The target is a bacterial glutamine amidotransferase domain-containing protein.

Target sequence: MVIDNYDSFTYNLVHYIGECNKEVQVIRNDELTLNEINSLSPEKIVISPGPCTPNEAGISVELAKKTEVPLLGVCLGHQSIGAAFGGKIIKAPEVFHGKVSKVNHSGEGIFKGIPNPYSVVRYHSLIIDSQTMPEELMTTSTIEGNAEIIMGIEHKIKPIYGVQFHPESIDTDHGMKLIRNFLDL

Starting minibinder sequence: QPIGIPGYNKEIANLMREVYISMRAEGRGSKKTKKLIKKLKKEIKKTKKKIDERSEELEDLEDRGADEDEIIAMLQVLDGLYTQLMFMEELLRQ

Every structure and outcome below reflects a computed prediction of the interface, and none comes from laboratory measurement.

## Design 1

Phe87→Ile and Glu90→Trp alter binder helix 3, where Phe87 rests against target Phe9, Glu168 and Ser169, and Glu90 hydrogen-bonds to target Ser169 and the Ile170 backbone. The pair is predicted to impair binding and is dropped. No reliable pose emerges. Losing either the ring or the hydrogen-bonding carboxylate could be responsible.

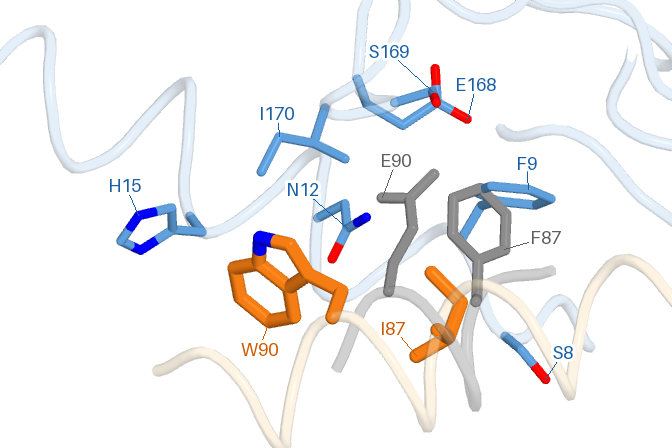
Phe87→Ile and Glu90→Trp, with old side chains in gray and new ones in orange, beside target Phe9, Glu168, Ser169 and Ile170 in blue. In every panel, a dashed line is a polar contact in that particular model; the description keeps to bonds found in a majority of the models.

## Design 2

Ile72→Tyr replaces a helix 3 residue that touches target Leu126. The variant is expected to be a weaker binder, so the starting design stands. Its placement is uncertain, leaving no contacts to explain why tyrosine fares poorly in this sequence.

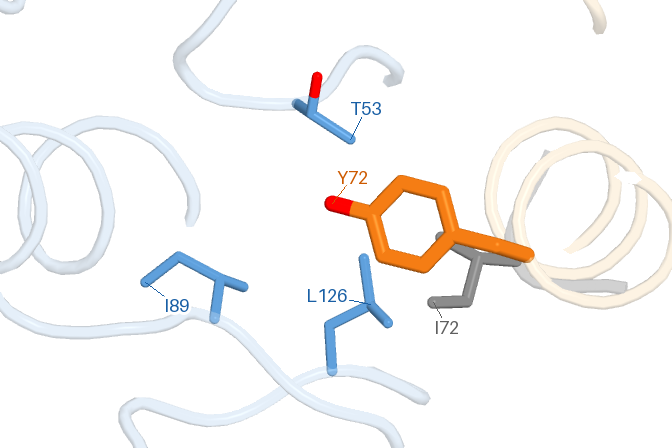
Ile72→Tyr near target Thr53, Ile89 and Leu126.

## Design 3

Asn9→Thr changes a binder loop residue with no consistent target contact. The mutation is predicted to be harmless, but brings no gain and is not kept. Thr9 meets target Ser8 while binder Tyr8 loses target Tyr6, and the two changes may offset each other.

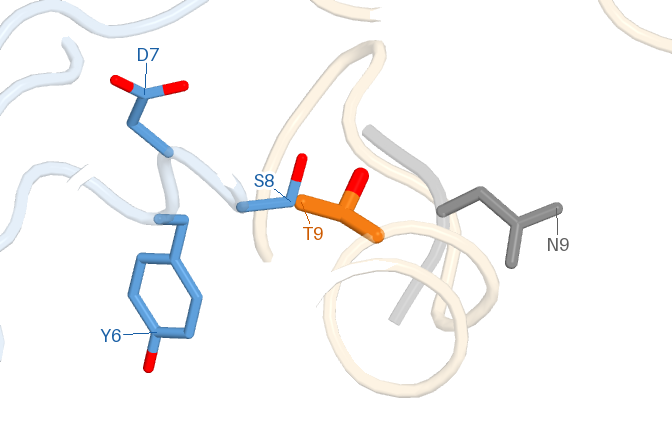
Asn9→Thr beside target Tyr6, Asp7 and Ser8.

## Design 4

Leu75→Tyr enlarges a helix 3 residue lying against target Lys91 and Ser125, while Glu90→Asn shortens and neutralizes the partner of target Ser169 and Ile170. Together they are predicted to be harmful, and neither is retained. The complex is too uncertain to interpret, though tyrosine might crowd its site or asparagine fall short of the target loop.

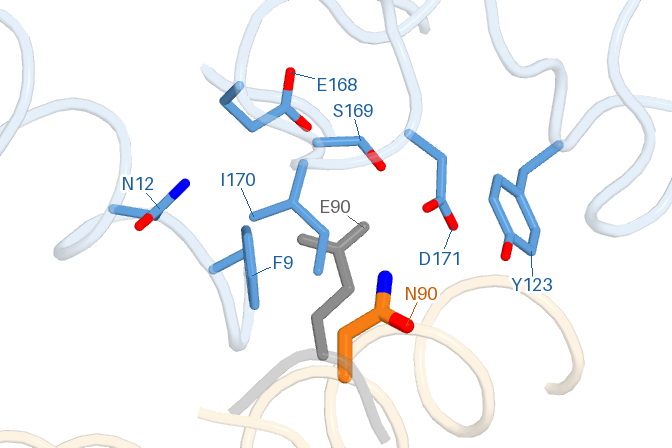
Glu90→Asn near target Ser169, Ile170 and Asp171.

## Design 5

Met16→Thr and Tyr20→Met modify helix 1, where Met16 touches target Phe9 and Tyr20 hydrogen-bonds to target His15. Predicted binding is about unchanged, and the starting design remains the best design so far. Thr16 only grazes target Ser8, as Met20 does target Tyr11 and Asn12. Binder Arg24 takes up a hydrogen bond to His15, which may compensate.

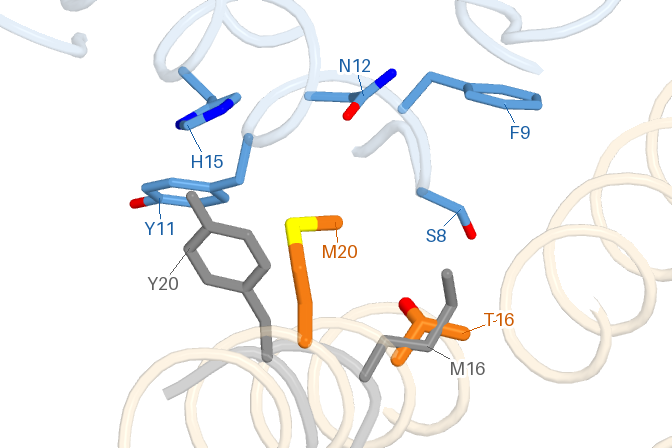
Met16→Thr and Tyr20→Met with target Ser8, Phe9, Tyr11, Asn12 and His15.

## Design 6

Tyr8→Asn removes a binder loop ring that contacts target Tyr6 and Pro51. Asp79→Pro removes a helix 3 carboxylate that hydrogen-bonds to target His97 and Ser125. This design is expected to be a weaker binder and is set aside. It has no dependable pose. Proline cannot reproduce those bonds and may distort the helix, but its effect cannot be separated from the loop mutation.

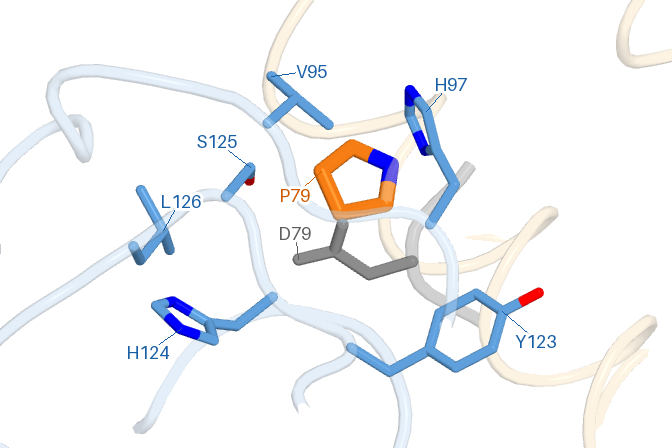
Asp79→Pro facing target His97, His124 and Ser125.

## Design 7

Glu90→Val alone replaces the glutamate that bonds to target Ser169 and Ile170 while sitting near the like-charged target Asp171. Valine is predicted to impair binding and is rejected. Although the bound arrangement is unresolved, the result suggests that glutamate's hydrogen bonds outweigh any repulsion. Valine's low helix propensity may also contribute.

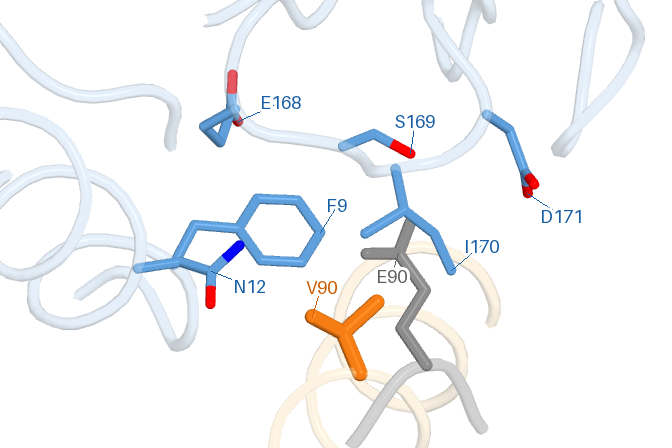
Glu90→Val beside target Ser169, Ile170 and Asp171.

## Design 8

Thr83→Ile changes a helix 3 residue that only brushes target Asp7, Tyr123 and His166. The mutation is predicted to improve binding and is carried forward. Ile83 settles against Tyr123 and His166, although binder Ile5, Ala13 and Gln76 lose contacts elsewhere. The larger, nonpolar side chain probably fills the space beside these target rings better than threonine does.

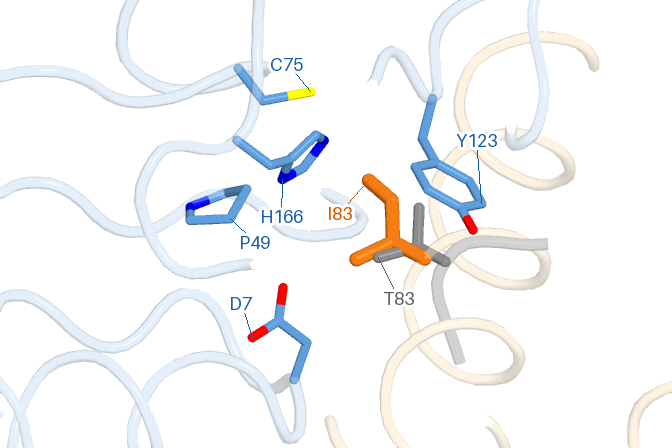
Thr83→Ile with target Asp7, Tyr123 and His166.

## Design 9

Gln76→Tyr and Phe87→Tyr both lie on helix 3. In the best design so far, Gln76 touches target Leu126, and Phe87 touches target Phe9 and Glu168. The result is expected to be a stronger binder, and both mutations are kept.

Tyr76 spreads across target Cys52, Thr53, Pro54 and Leu126 and hydrogen-bonds to target Gln79. Tyr87 retains the earlier contacts, adds target Ser8 and Asn12, and hydrogen-bonds to Glu168 and the Phe9 backbone. Both sites appear to suit a ring with a polar tip, though their separate contributions are unknown.

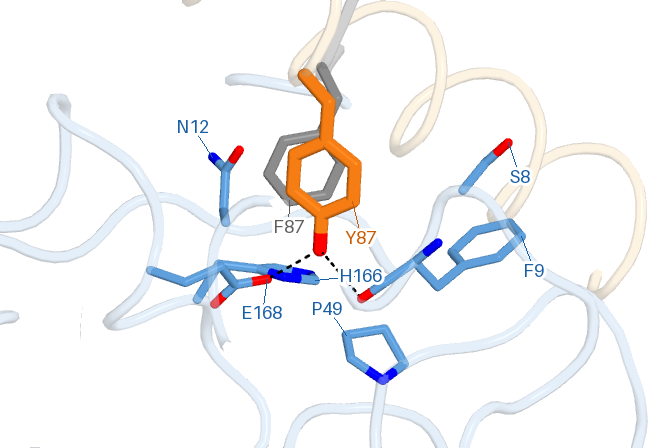
Phe87→Tyr among target Ser8, Phe9, Asn12 and Glu168.

## Design 10

Asn9→Phe alters a loop residue whose backbone now bonds to target Asp7, and Met86→Arg replaces a helix 3 residue nestled against target Tyr123, His166 and Ser169. The combination is predicted to be very harmful and is discarded.

Phe9 lies against target Pro51 and Cys52, without the Asp7 bond. Arg86 hydrogen-bonds to Tyr123 and forms a salt bridge with target Asp171, but neither it nor binder Ile83 maintains contact with His166. Disturbed packing, a rearranged loop or both may outweigh the new polar interactions.

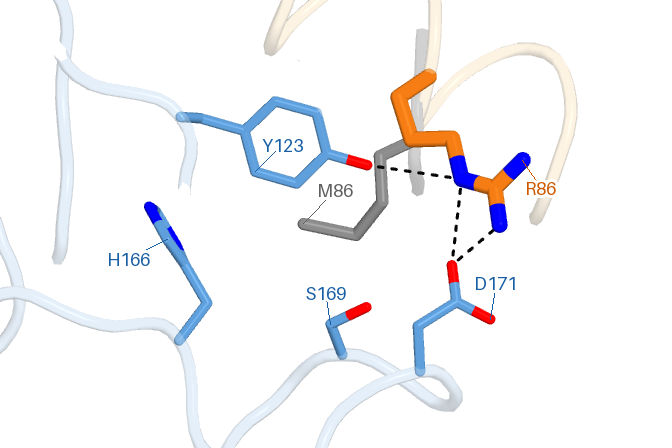
Met86→Arg with target Tyr123, His166, Ser169 and Asp171.

## Design 11

Lys10→Asn and Met16→Val fall in helix 1, where the Lys10 backbone bonds to target Asp7 and Met16 now contacts target Tyr11. They are predicted to impair binding and are not adopted. Asn10 barely reaches target Arg28, Val16 meets target Phe9 instead of Tyr11, and binder Met86 loses target His166. Looser anchoring of helix 1 is a plausible cause.

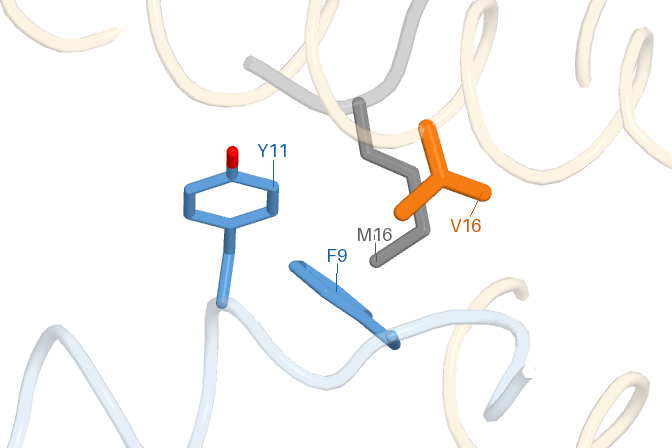
Met16→Val near target Phe9 and Tyr11.

## Design 12

Asn9→Arg puts a long, charged side chain at the loop position whose backbone bonds to target Asp7. A weaker binder is expected, so Asn9 stays. Arg9 contacts target Tyr6 and Pro51, but the Asp7 bond disappears and binder Tyr8 leaves Tyr6. As with phenylalanine here, a bulky residue may pull the loop out of a better arrangement.

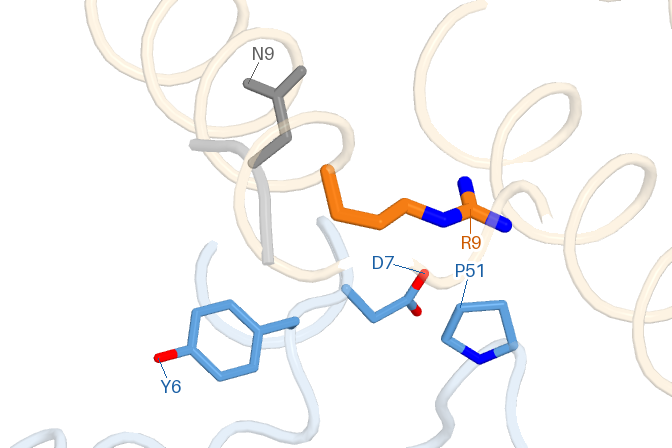
Asn9→Arg near target Tyr6, Asp7 and Pro51, with the old binder overlaid on the new pose.

## Design 13

Ile72→Tyr and Leu75→Met change neighbors on helix 3. Both old residues touch target Leu126, and Leu75 also meets target Lys91 and Ser125. The pair is predicted to be helpful and becomes part of the best design so far.

Tyr72 reaches target Ile90 and Lys91 as well as Leu126, Met75 keeps leucine's partners, and binder Leu78 gains target His97. Ile72→Tyr alone is predicted to be harmful in the starting sequence, so context appears to matter. Flexible methionine may make room for the ring, or the mutations already adopted may position it better.

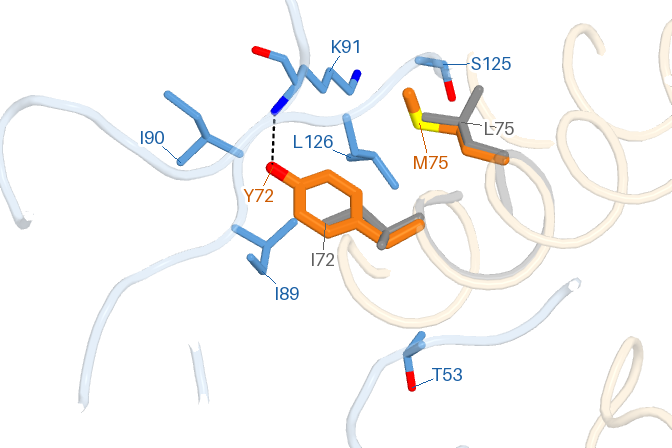
Ile72→Tyr and Leu75→Met beside target Ile90, Lys91, Ser125 and Leu126.

## Design 14

Pro6→Ile replaces a loop residue resting on target Tyr6, Pro51 and Cys52, and Tyr76→Arg replaces the ring spanning target Cys52, Thr53, Pro54, Gln79 and Leu126. These mutations are predicted to impair binding and are dropped.

The pose shifts, with Ile6 moving to target Ile27, Asn29, Ile47 and Leu63 and binder Tyr8 losing target Asp4 and Tyr6. Arg76 still bonds to Gln79 but gives up Thr53 and Pro54. The cost may lie in losing proline's rigidity, tyrosine's broad face or both.

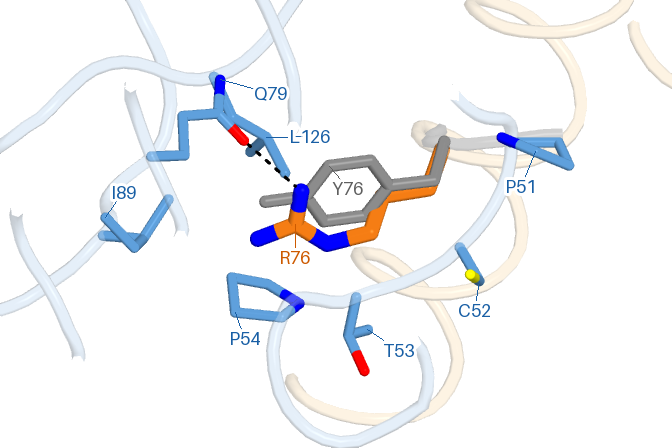
Tyr76→Arg with target Cys52, Thr53, Pro54, Gln79 and Leu126.

## Design 15

Asp79→Tyr and Glu90→Asp alter the carboxylates that bond, respectively, to target His97 and Ser125 and to target Asn12, Ser169 and Ile170. The variant is expected to be a much weaker binder and is rejected. No trustworthy complex is obtained. Tyrosine may be too large for the polar site at Ser125, and aspartate too short to preserve glutamate's bonds.

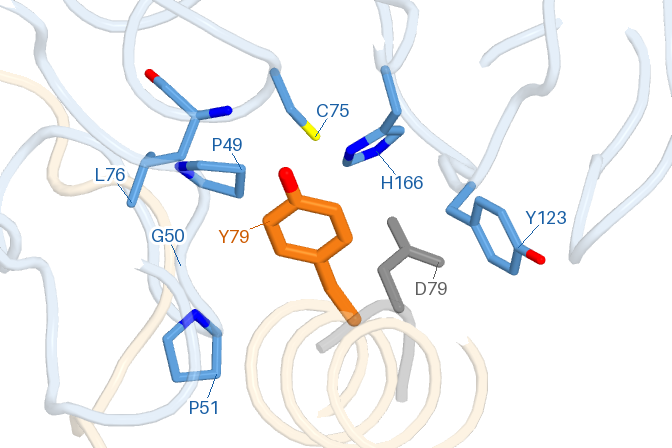
Asp79→Tyr near target Pro49, Cys75, Tyr123 and His166, with the variant overlaid on the earlier design's pose.

## Design 16

Tyr20→Leu removes a helix 1 ring from target Tyr11 and His15. Arg93→Met neutralizes a helix 3 residue that touches target Ile170 and forms a salt bridge with target Asp171. The changes are predicted to be harmful, and neither is kept. Leu20 finds no stable partner, and Met93 retains only Ile170. Binder Arg24 again bonds to His15, apparently without making up for the lost packing and charge pairing.

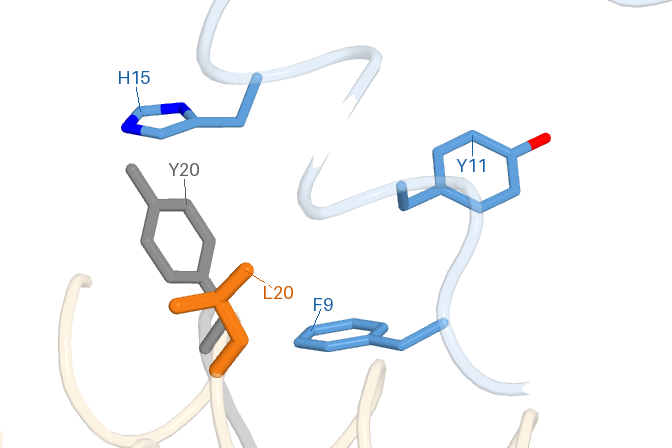
Tyr20→Leu near target Phe9, Tyr11 and His15.

## Design 17

Tyr8→Phe removes the hydroxyl from a loop residue that now hydrogen-bonds to target Asp4 and Asn29 and lies against target Tyr6, Asp7 and Arg28. Met16→Phe changes a partner of target Tyr11. This design is expected to be a weaker binder and is set aside. Phe16 keeps Tyr11, but Phe8 contacts only target Pro51, and binder Asn9 loses its Asp7 bond. The hydroxyl probably helps hold the loop in place, although its effect is not isolated.

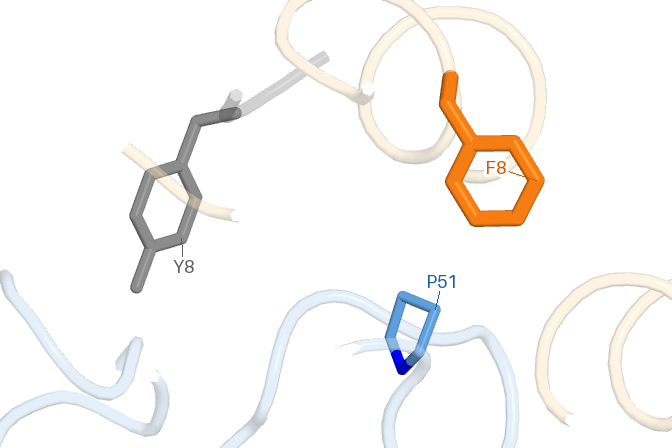
Tyr8→Phe beside target Pro51, with the old binder overlaid on the new pose.

## Design 18

Tyr72→Glu puts a charge in place of the ring against target Ile90, Lys91 and Leu126, while Glu90→Asn changes the residue bonded to target Asn12, Ser169 and Ile170. The pair is predicted to impair binding severely and is discarded. Glu72 makes no lasting contact, even with positively charged Lys91, and Asn90 touches Ile170 without hydrogen bonds. Losing contacts at both ends of helix 3 likely explains the large effect.

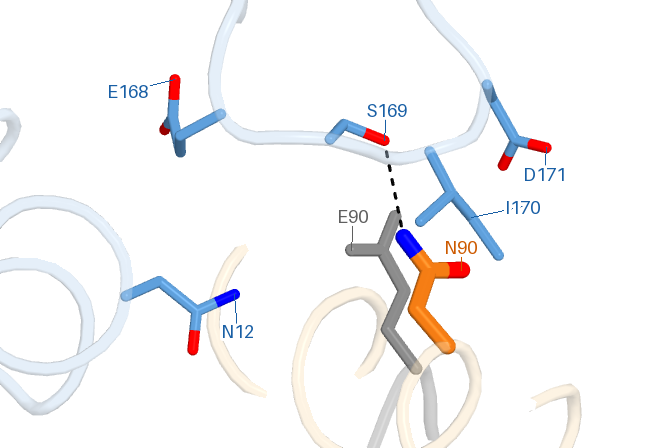
Glu90→Asn with target Asn12, Ser169 and Ile170.

## What the target favors

Design 13 is the best overall and is expected to be a much stronger binder than the starting design, with a confidently predicted interface. It carries Ile72→Tyr, Leu75→Met, Gln76→Tyr, Thr83→Ile and Phe87→Tyr.

Final sequence: QPIGIPGYNKEIANLMREVYISMRAEGRGSKKTKKLIKKLKKEIKKTKKKIDERSEELEDLEDRGADEDEIYAMMYVLDGLYIQLMYMEELLRQ

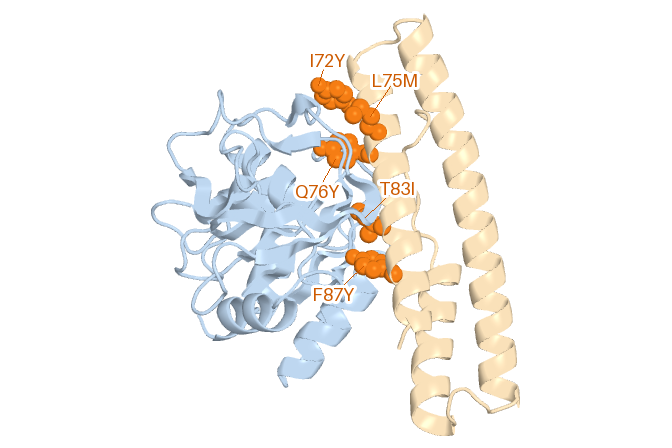
The whole final complex, with the target in pale blue, the binder in pale orange and side chains that differ from the start as orange spheres.

The predictions favor broad packing along binder helix 3. This means nonpolar Ile83 and Met86 against target Tyr123 and His166, and tyrosines at binder positions 76 and 87 that combine ring contacts with hydrogen bonds to target Gln79 and Glu168. Binder Tyr72 is favored near target Leu126 when accompanied by Met75 and the other adopted mutations.

They also favor preserving the binder's polar anchors: Asp79 for target His97 and Ser125, Glu90 for target Asn12, Ser169 and Ile170, and Arg93 for target Asp171. Outside helix 3, binder Tyr8 appears to secure the loop, while Met16 and Tyr20 cover target Tyr11. Of these residues, only Glu90 is supported by a mutation made alone.

The predictions argue against shortening or neutralizing binder Glu90 and against bulky residues at position 9. Paired mutations also caution against proline or a large ring at binder position 79, and against exchanging the packing residues at 72, 76 or 86 for charged ones, even where a salt bridge is available.